# Substitutions in a minibinder against a DUF1330 protein

Our target is a DUF1330 domain-containing protein from Alphaproteobacteria.

Target sequence: MAAYIIAQIDVTDLEGYKKYASQTVAIAESFGGKCLVKAGASEQIEGAGPDRHVVIEMPDVATAKAFYNSDVYRAILPIALKNSNRDLVIVEGV

Starting binder: SRILRRKVERIAEEVLDDVVEEFAELRRQGVKMTEPEELAAVFIRLFQIMDERRDEMESPGVTLIEIYDAMGEVAKLYAEKAMAKLAKQ

This is the structural model for those sequences.
Amino acid sequence: MAAYIIAQIDVTDLEGYKKYASQTVAIAESFGGKCLVKAGASEQIEGAGPDRHVVIEMPDVATAKAFYNSDVYRAILPIALKNSNRDLVIVEGV
Amino acid sequence: SRILRRKVERIAEEVLDDVVEEFAELRRQGVKMTEPEELAAVFIRLFQIMDERRDEMESPGVTLIEIYDAMGEVAKLYAEKAMAKLAKQ
């Protein structure tokens, strides 16, 4: 069953954040992931939230967790945390 | 730009065999990585080398964002090339 990494991101320093963001899709793809949304144009329909969204489809929940907890991803994760405020979830698909 | 892309590719081409040897040596030392982990590690290593040599990519009118984007695209391509070479070791 596919899983989805869904992130909502308030970027606080775009230049710093791009150092991280230019690497994430390639790393996710190495784990079999597919980027479905990366900072696409968005319209806030209800509520409030940040304007940057990422959706990555992963083969399953276990692989999504392995990617997130991998040494390779965690090597660049601090760049994201320094340059943004973000919420990230792993969601199982249907 | 085409000029920026060529500069980044030139750096990647220069270091490709050295990076392949670095990871071949890690394998010989018994470092174990799954294929996904190794591909990602090679990508990050290439991106690091490009970042250390970022001054070679700078020119008037080229933004840091453009440089990072080009680095990511080229590092992805060359990580795949490196993995193919490692598979032949």

Every structure and binding outcome here is computed, not measured.

## 1. Phe43 and Asp69

With serine in place of Phe43 and leucine in place of Asp69 on the binder, predicted binding gets far worse. Phe43 covered the target's Gln23, Ala26 and Ile27, while Asp69 formed a salt bridge with its Lys18. No reliable pose remains, and either loss could be responsible.

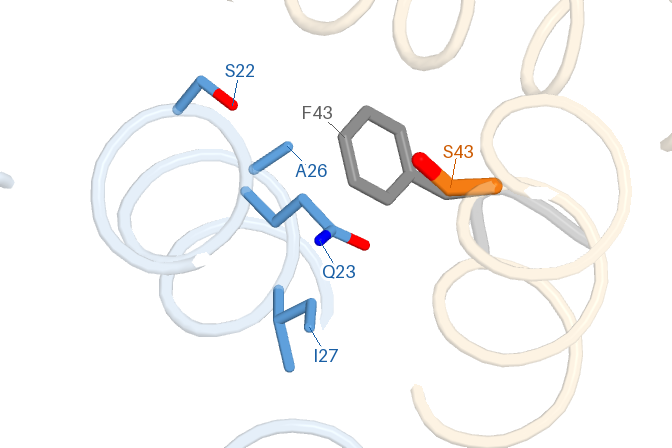
Serine (orange) in place of Phe43 (gray), overlaid on the earlier pose, with target Gln23, Ala26 and Ile27 in blue. Each close-up shows one of several predicted models, with close polar atoms joined by dashes; a bond that most other predictions lack is treated as absent in the text.

## 2. Phe43 and Asp69 again

If we put arginine in place of both Phe43 and Asp69, expected binding drops steeply, with no dependable pose. One positive charge probably sits badly against the target's hydrophobic Ile27, and the other may repel its Lys18.

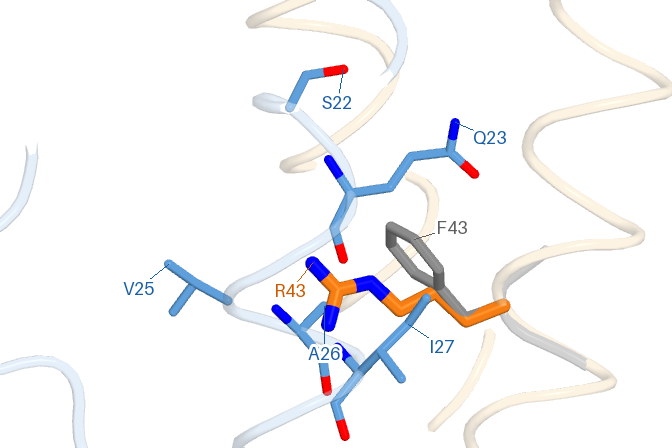
Arginine in place of Phe43, overlaid on the earlier pose, with target Gln23, Ala26 and Ile27.

## 3. Ile44 and Leu64

As for glutamate in place of Ile44 and phenylalanine in place of Leu64, the binder is predicted to hold far more loosely. Ile44 rested on the target's Ile27 and Val72, and Leu64 on its Glu15. Burying a carboxylate is a plausible cost, but the placement is uncertain and we cannot separate the substitutions.

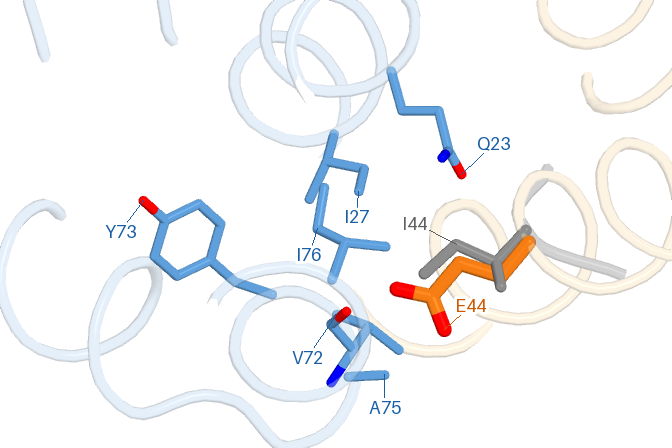
Glutamate in place of Ile44, overlaid on the earlier pose, with target Ile27 and Val72.

## 4. Glu37 and Ala40

Now, when it comes to aspartate in place of Glu37 and isoleucine in place of Ala40, modelled binding gets much worse. Glu37 lay against the target's Phe31, and Ala40 against its Ile27 and Val72. No convincing complex emerges, perhaps because isoleucine overfills a methyl-sized space.

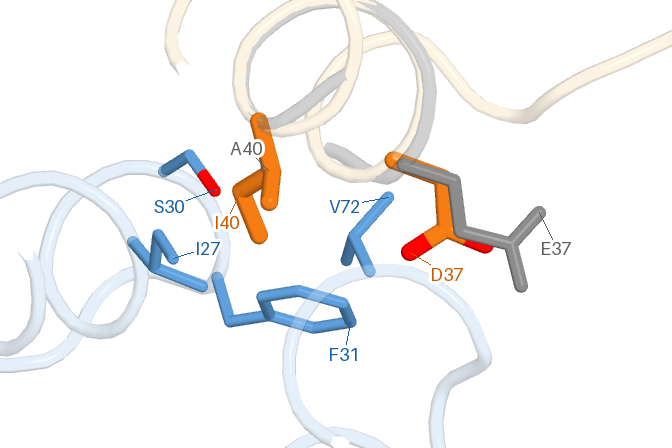
Aspartate in place of Glu37 and isoleucine in place of Ala40, overlaid on the earlier pose, with target Ile27, Phe31 and Val72.

## 5. Phe47

If we put asparagine in place of Phe47, predicted binding falls sharply. The ring lay against the target's Gln23, and this substitution alone leaves no trustworthy pose. Even a polar neighbour, it seems, can favor a broad aromatic face over a small amide.

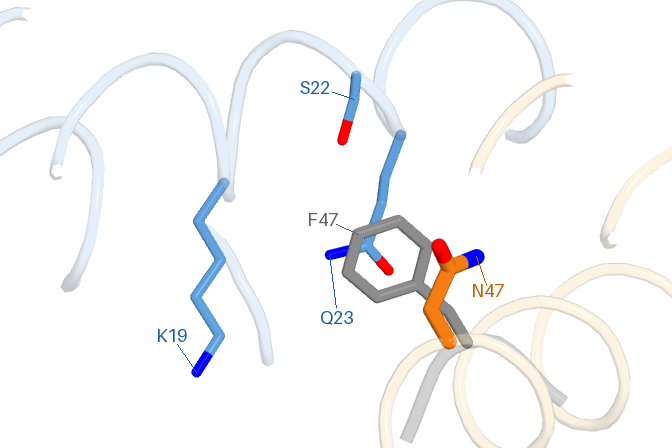
Asparagine in place of Phe47, with target Lys19, Ser22 and Gln23.

## 6. Ala40

Take tyrosine in place of Ala40: the computed hold is far looser. Alanine fitted against the target's Ile27 and Val72, whereas this variant finds no clear seat. The large ring probably props the helices apart.

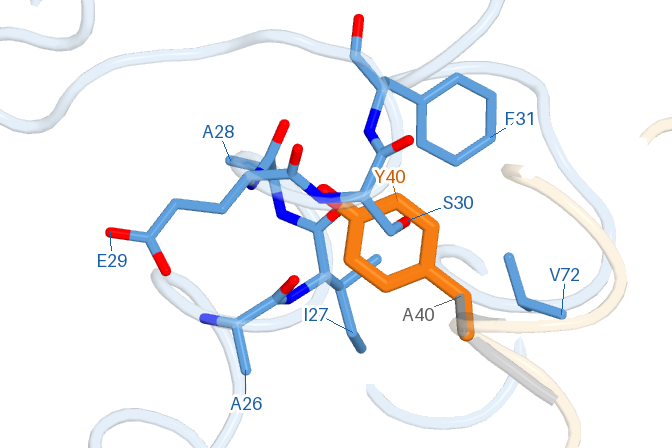
Tyrosine in place of Ala40, overlaid on the earlier pose, with target Ile27, Phe31 and Val72.

## 7. Glu37, Phe43 and Leu64

With aspartate in place of Glu37, valine in place of Phe43 and tyrosine in place of Leu64, predicted binding gets far worse. Their former contacts, including the target's Phe31, Ile27 and Glu15, give way to an uncertain arrangement. Valine, though hydrophobic, may lack phenylalanine's reach, but this step doesn't isolate it.

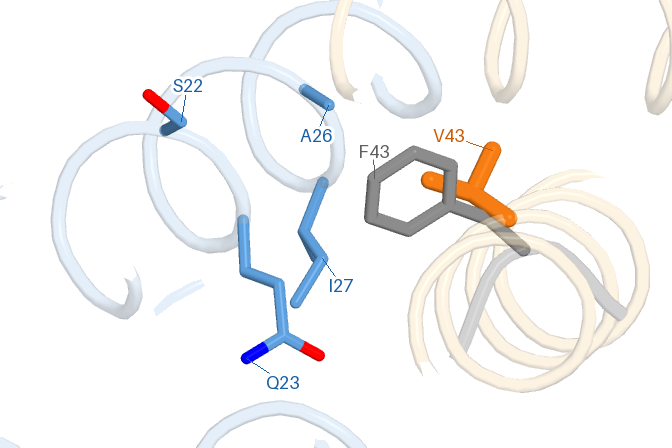
Valine in place of Phe43, with target Gln23, Ala26 and Ile27.

## 8. Ile44

If we put leucine in place of Ile44, predicted binding goes up. Isoleucine touched the target's Ile27 and Val72, and leucine touches only Val72, so the contacts don't explain the gain. Leucine may simply suit the helix better. We carry it forward in the best design so far.

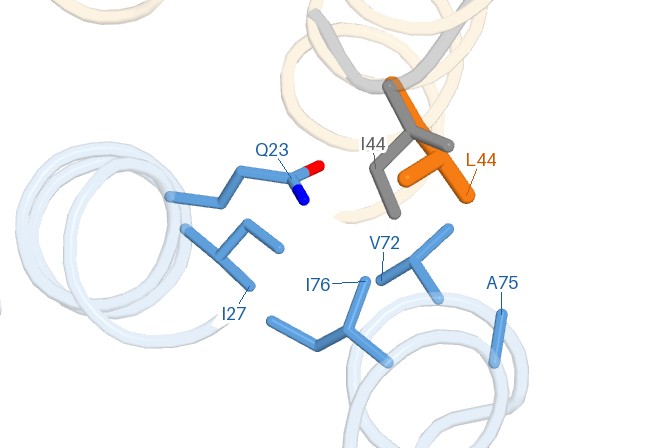
Leucine in place of Ile44, with target Ile27 and Val72.

## 9. Pro36, Ala40 and Asp51

As for tryptophan in place of Pro36, serine in place of Ala40 and glutamine in place of Asp51, modelled binding is far looser. Pro36 touched the target's Phe31 and made a backbone hydrogen bond to its Ser30. Ala40 met target Val72, and Asp51 paired with target Lys19. Without a credible new pose, added bulk, added polarity and lost charge all remain suspects.

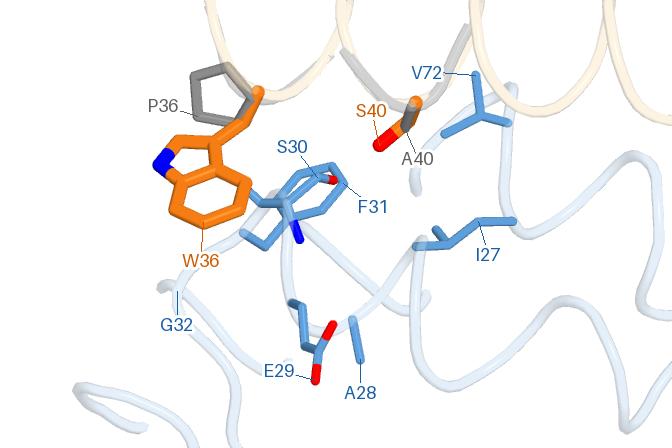
Serine in place of Ala40 and tryptophan in place of Pro36, overlaid on the earlier pose, with target Ser30, Phe31 and Val72.

## 10. Tyr68, Asp69 and Gly72

When it comes to lysine in place of Tyr68, tyrosine in place of Asp69 and asparagine in place of Gly72, expected binding gets much worse. Tyr68 leaned on the target's Lys18 and Lys19, Asp69 paired with that Lys18, and Gly72 grazed target Ser22. The docking is now unclear, but adding positive charge and removing an acid beside lysines is plausibly costly.

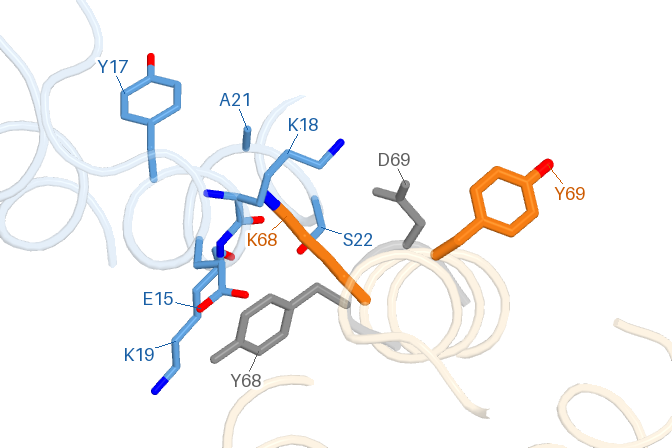
Lysine in place of Tyr68 and tyrosine in place of Asp69, overlaid on the earlier pose, with target Lys18 and Lys19.

## 11. Ala40 and Leu64

If we put isoleucine in place of Ala40 and valine in place of Leu64, computed binding plunges. The originals met the target's Val72 and Glu15 respectively, and the variant has no settled pose. Crowding at position 40 again fits, though valine may contribute.

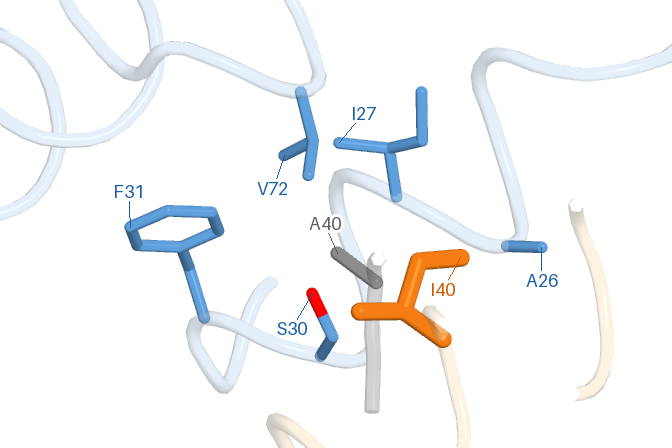
Isoleucine in place of Ala40, with target Ile27, Phe31 and Val72.

## 12. Ala40, Tyr68 and Asp69

Take asparagine in place of Ala40 and glutamine in place of both Tyr68 and Asp69: the predicted hold is far weaker, and the pose changes. Asn40 trades target Val72 for a hydrogen bond to the backbone of target Ala75. Gln68 leaves the target's lysines for its Ser30 and Phe31, and Gln69 has no lasting partner. The new contacts apparently cannot replace the old.

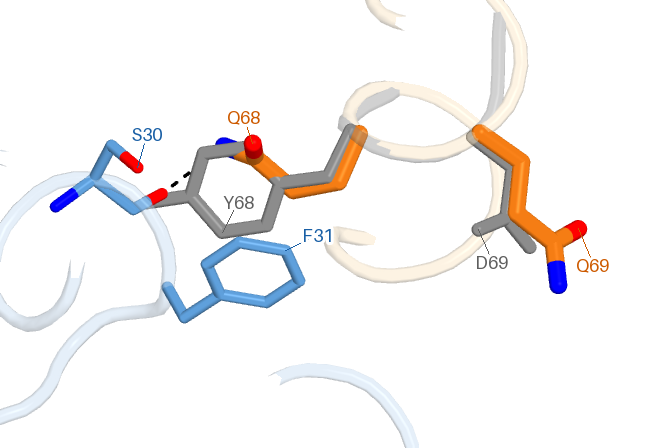
Glutamine in place of Tyr68 and Asp69, with the old binder overlaid on the new pose beside target Ser30 and Phe31.

## 13. Glu35 and Ile65

Now, with proline in place of Glu35 and glutamate in place of Ile65, predicted binding gets better. Position 35 has no persistent target contact either way. Ile65 touched the target's Leu14, Glu15 and Lys18, and Glu65 keeps only Lys18. An acid may suit that lysine even without a salt bridge, or proline may steady the start of its helix. Both join the best design so far.

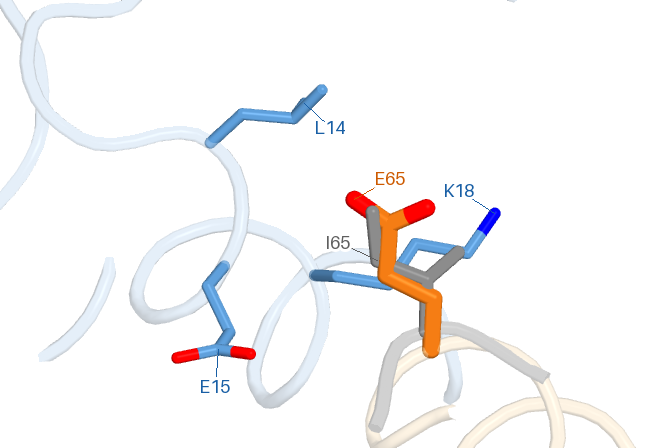
Glutamate in place of Ile65, with target Leu14, Glu15 and Lys18.

## 14. Leu39

If we put lysine in place of Leu39, expected binding stays about flat. Both rest on the target's Ser30, so lysine's hydrocarbon stem probably does leucine's job. The best design so far is unchanged.

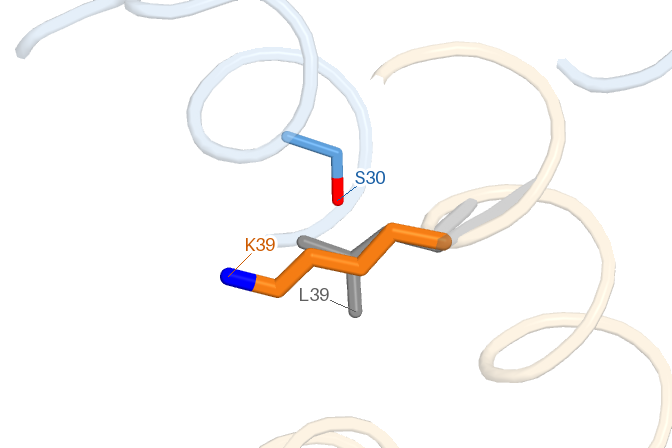
Lysine in place of Leu39, with target Ser30.

## 15. Pro36, Leu39 and Glu80

As for serine in place of Pro36, lysine in place of Leu39 and lysine in place of Glu80, the binder is predicted to hold more tightly. Pro36 hydrogen-bonded through its own backbone to target Ser30, whereas Ser36 bonds to that residue's backbone and still touches target Phe31. Lys39 keeps the Ser30 contact, and position 80 has no stable partner before or after. Lys39 alone was about neutral, which points to the other substitutions or the combination. We keep all three.

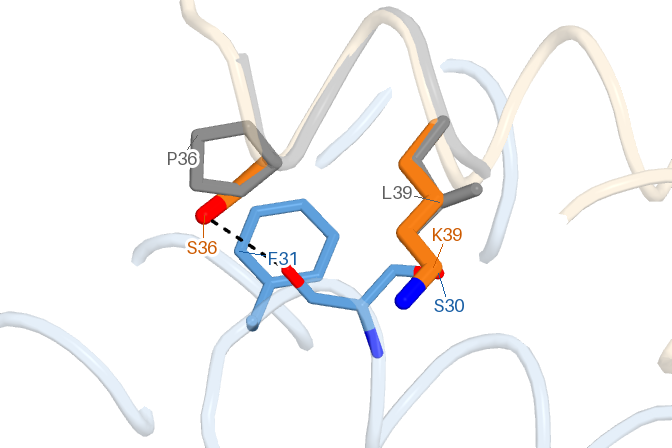
Serine in place of Pro36 and lysine in place of Leu39, with target Ser30 and Phe31.

## 16. Tyr68

When it comes to histidine in place of Tyr68, modelled binding gets far worse. Tyrosine lay along the target's Lys18 and Lys19, while histidine meets its Phe31 and hydrogen-bonds to its Ser30 backbone. That relocation suggests the larger ring helps anchor the binder, and we keep tyrosine.

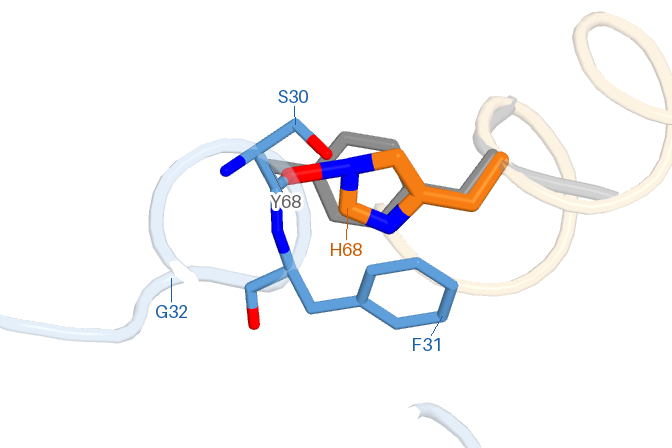
Histidine in place of Tyr68, with the old binder overlaid on the new pose beside target Ser30 and Phe31.

## What the predictions favor

The best design overall comes from step 15: SRILRRKVERIAEEVLDDVVEEFAELRRQGVKMTPSEEKAAVFLRLFQIMDERRDEMESPGVTLEEIYDAMGEVAKLYAKKAMAKLAKQ

It carries Pro35, Ser36, Lys39, Leu44, Glu65 and Lys80, and is predicted to bind far better than the start, with a confidently modelled interface.

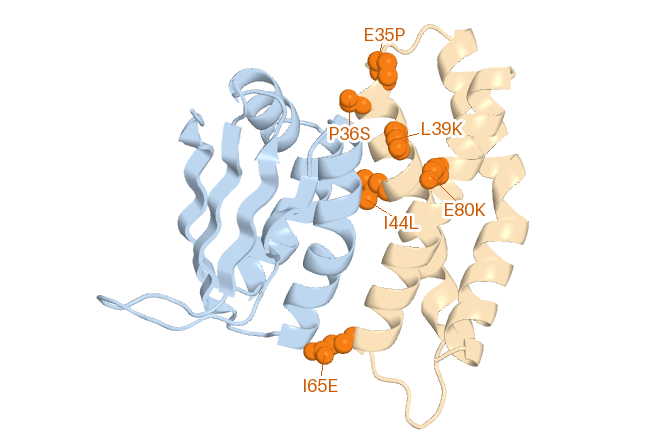
The final complex, with the target pale blue, the binder pale orange and the substituted side chains as orange spheres.

So what does this target want? The predictions favor a hydrophobic centre on the binder's second helix: small Ala40 and aliphatic Leu44 against target Val72, aromatic Phe43 over target Ala26 and Ile27, and Phe47 against target Gln23. On the third helix, they favor Tyr68 along the target's Lys18 and Lys19. Single substitutions support the choices at 40, 44, 47 and 68, while Phe43 changes only in combinations.

Around that centre, the binder's Asp51, Asp69 and Lys76 form modelled salt bridges with the target's Lys19, Lys18 and Glu29 respectively, though none is tested alone. Binder positions 36, 39 and 65 accept polar side chains. The predictions argue against bulk at 40, giving up the original rings at 43, 47 or 68, and, more tentatively, charge at 44 or removing the acids that face the target's lysines.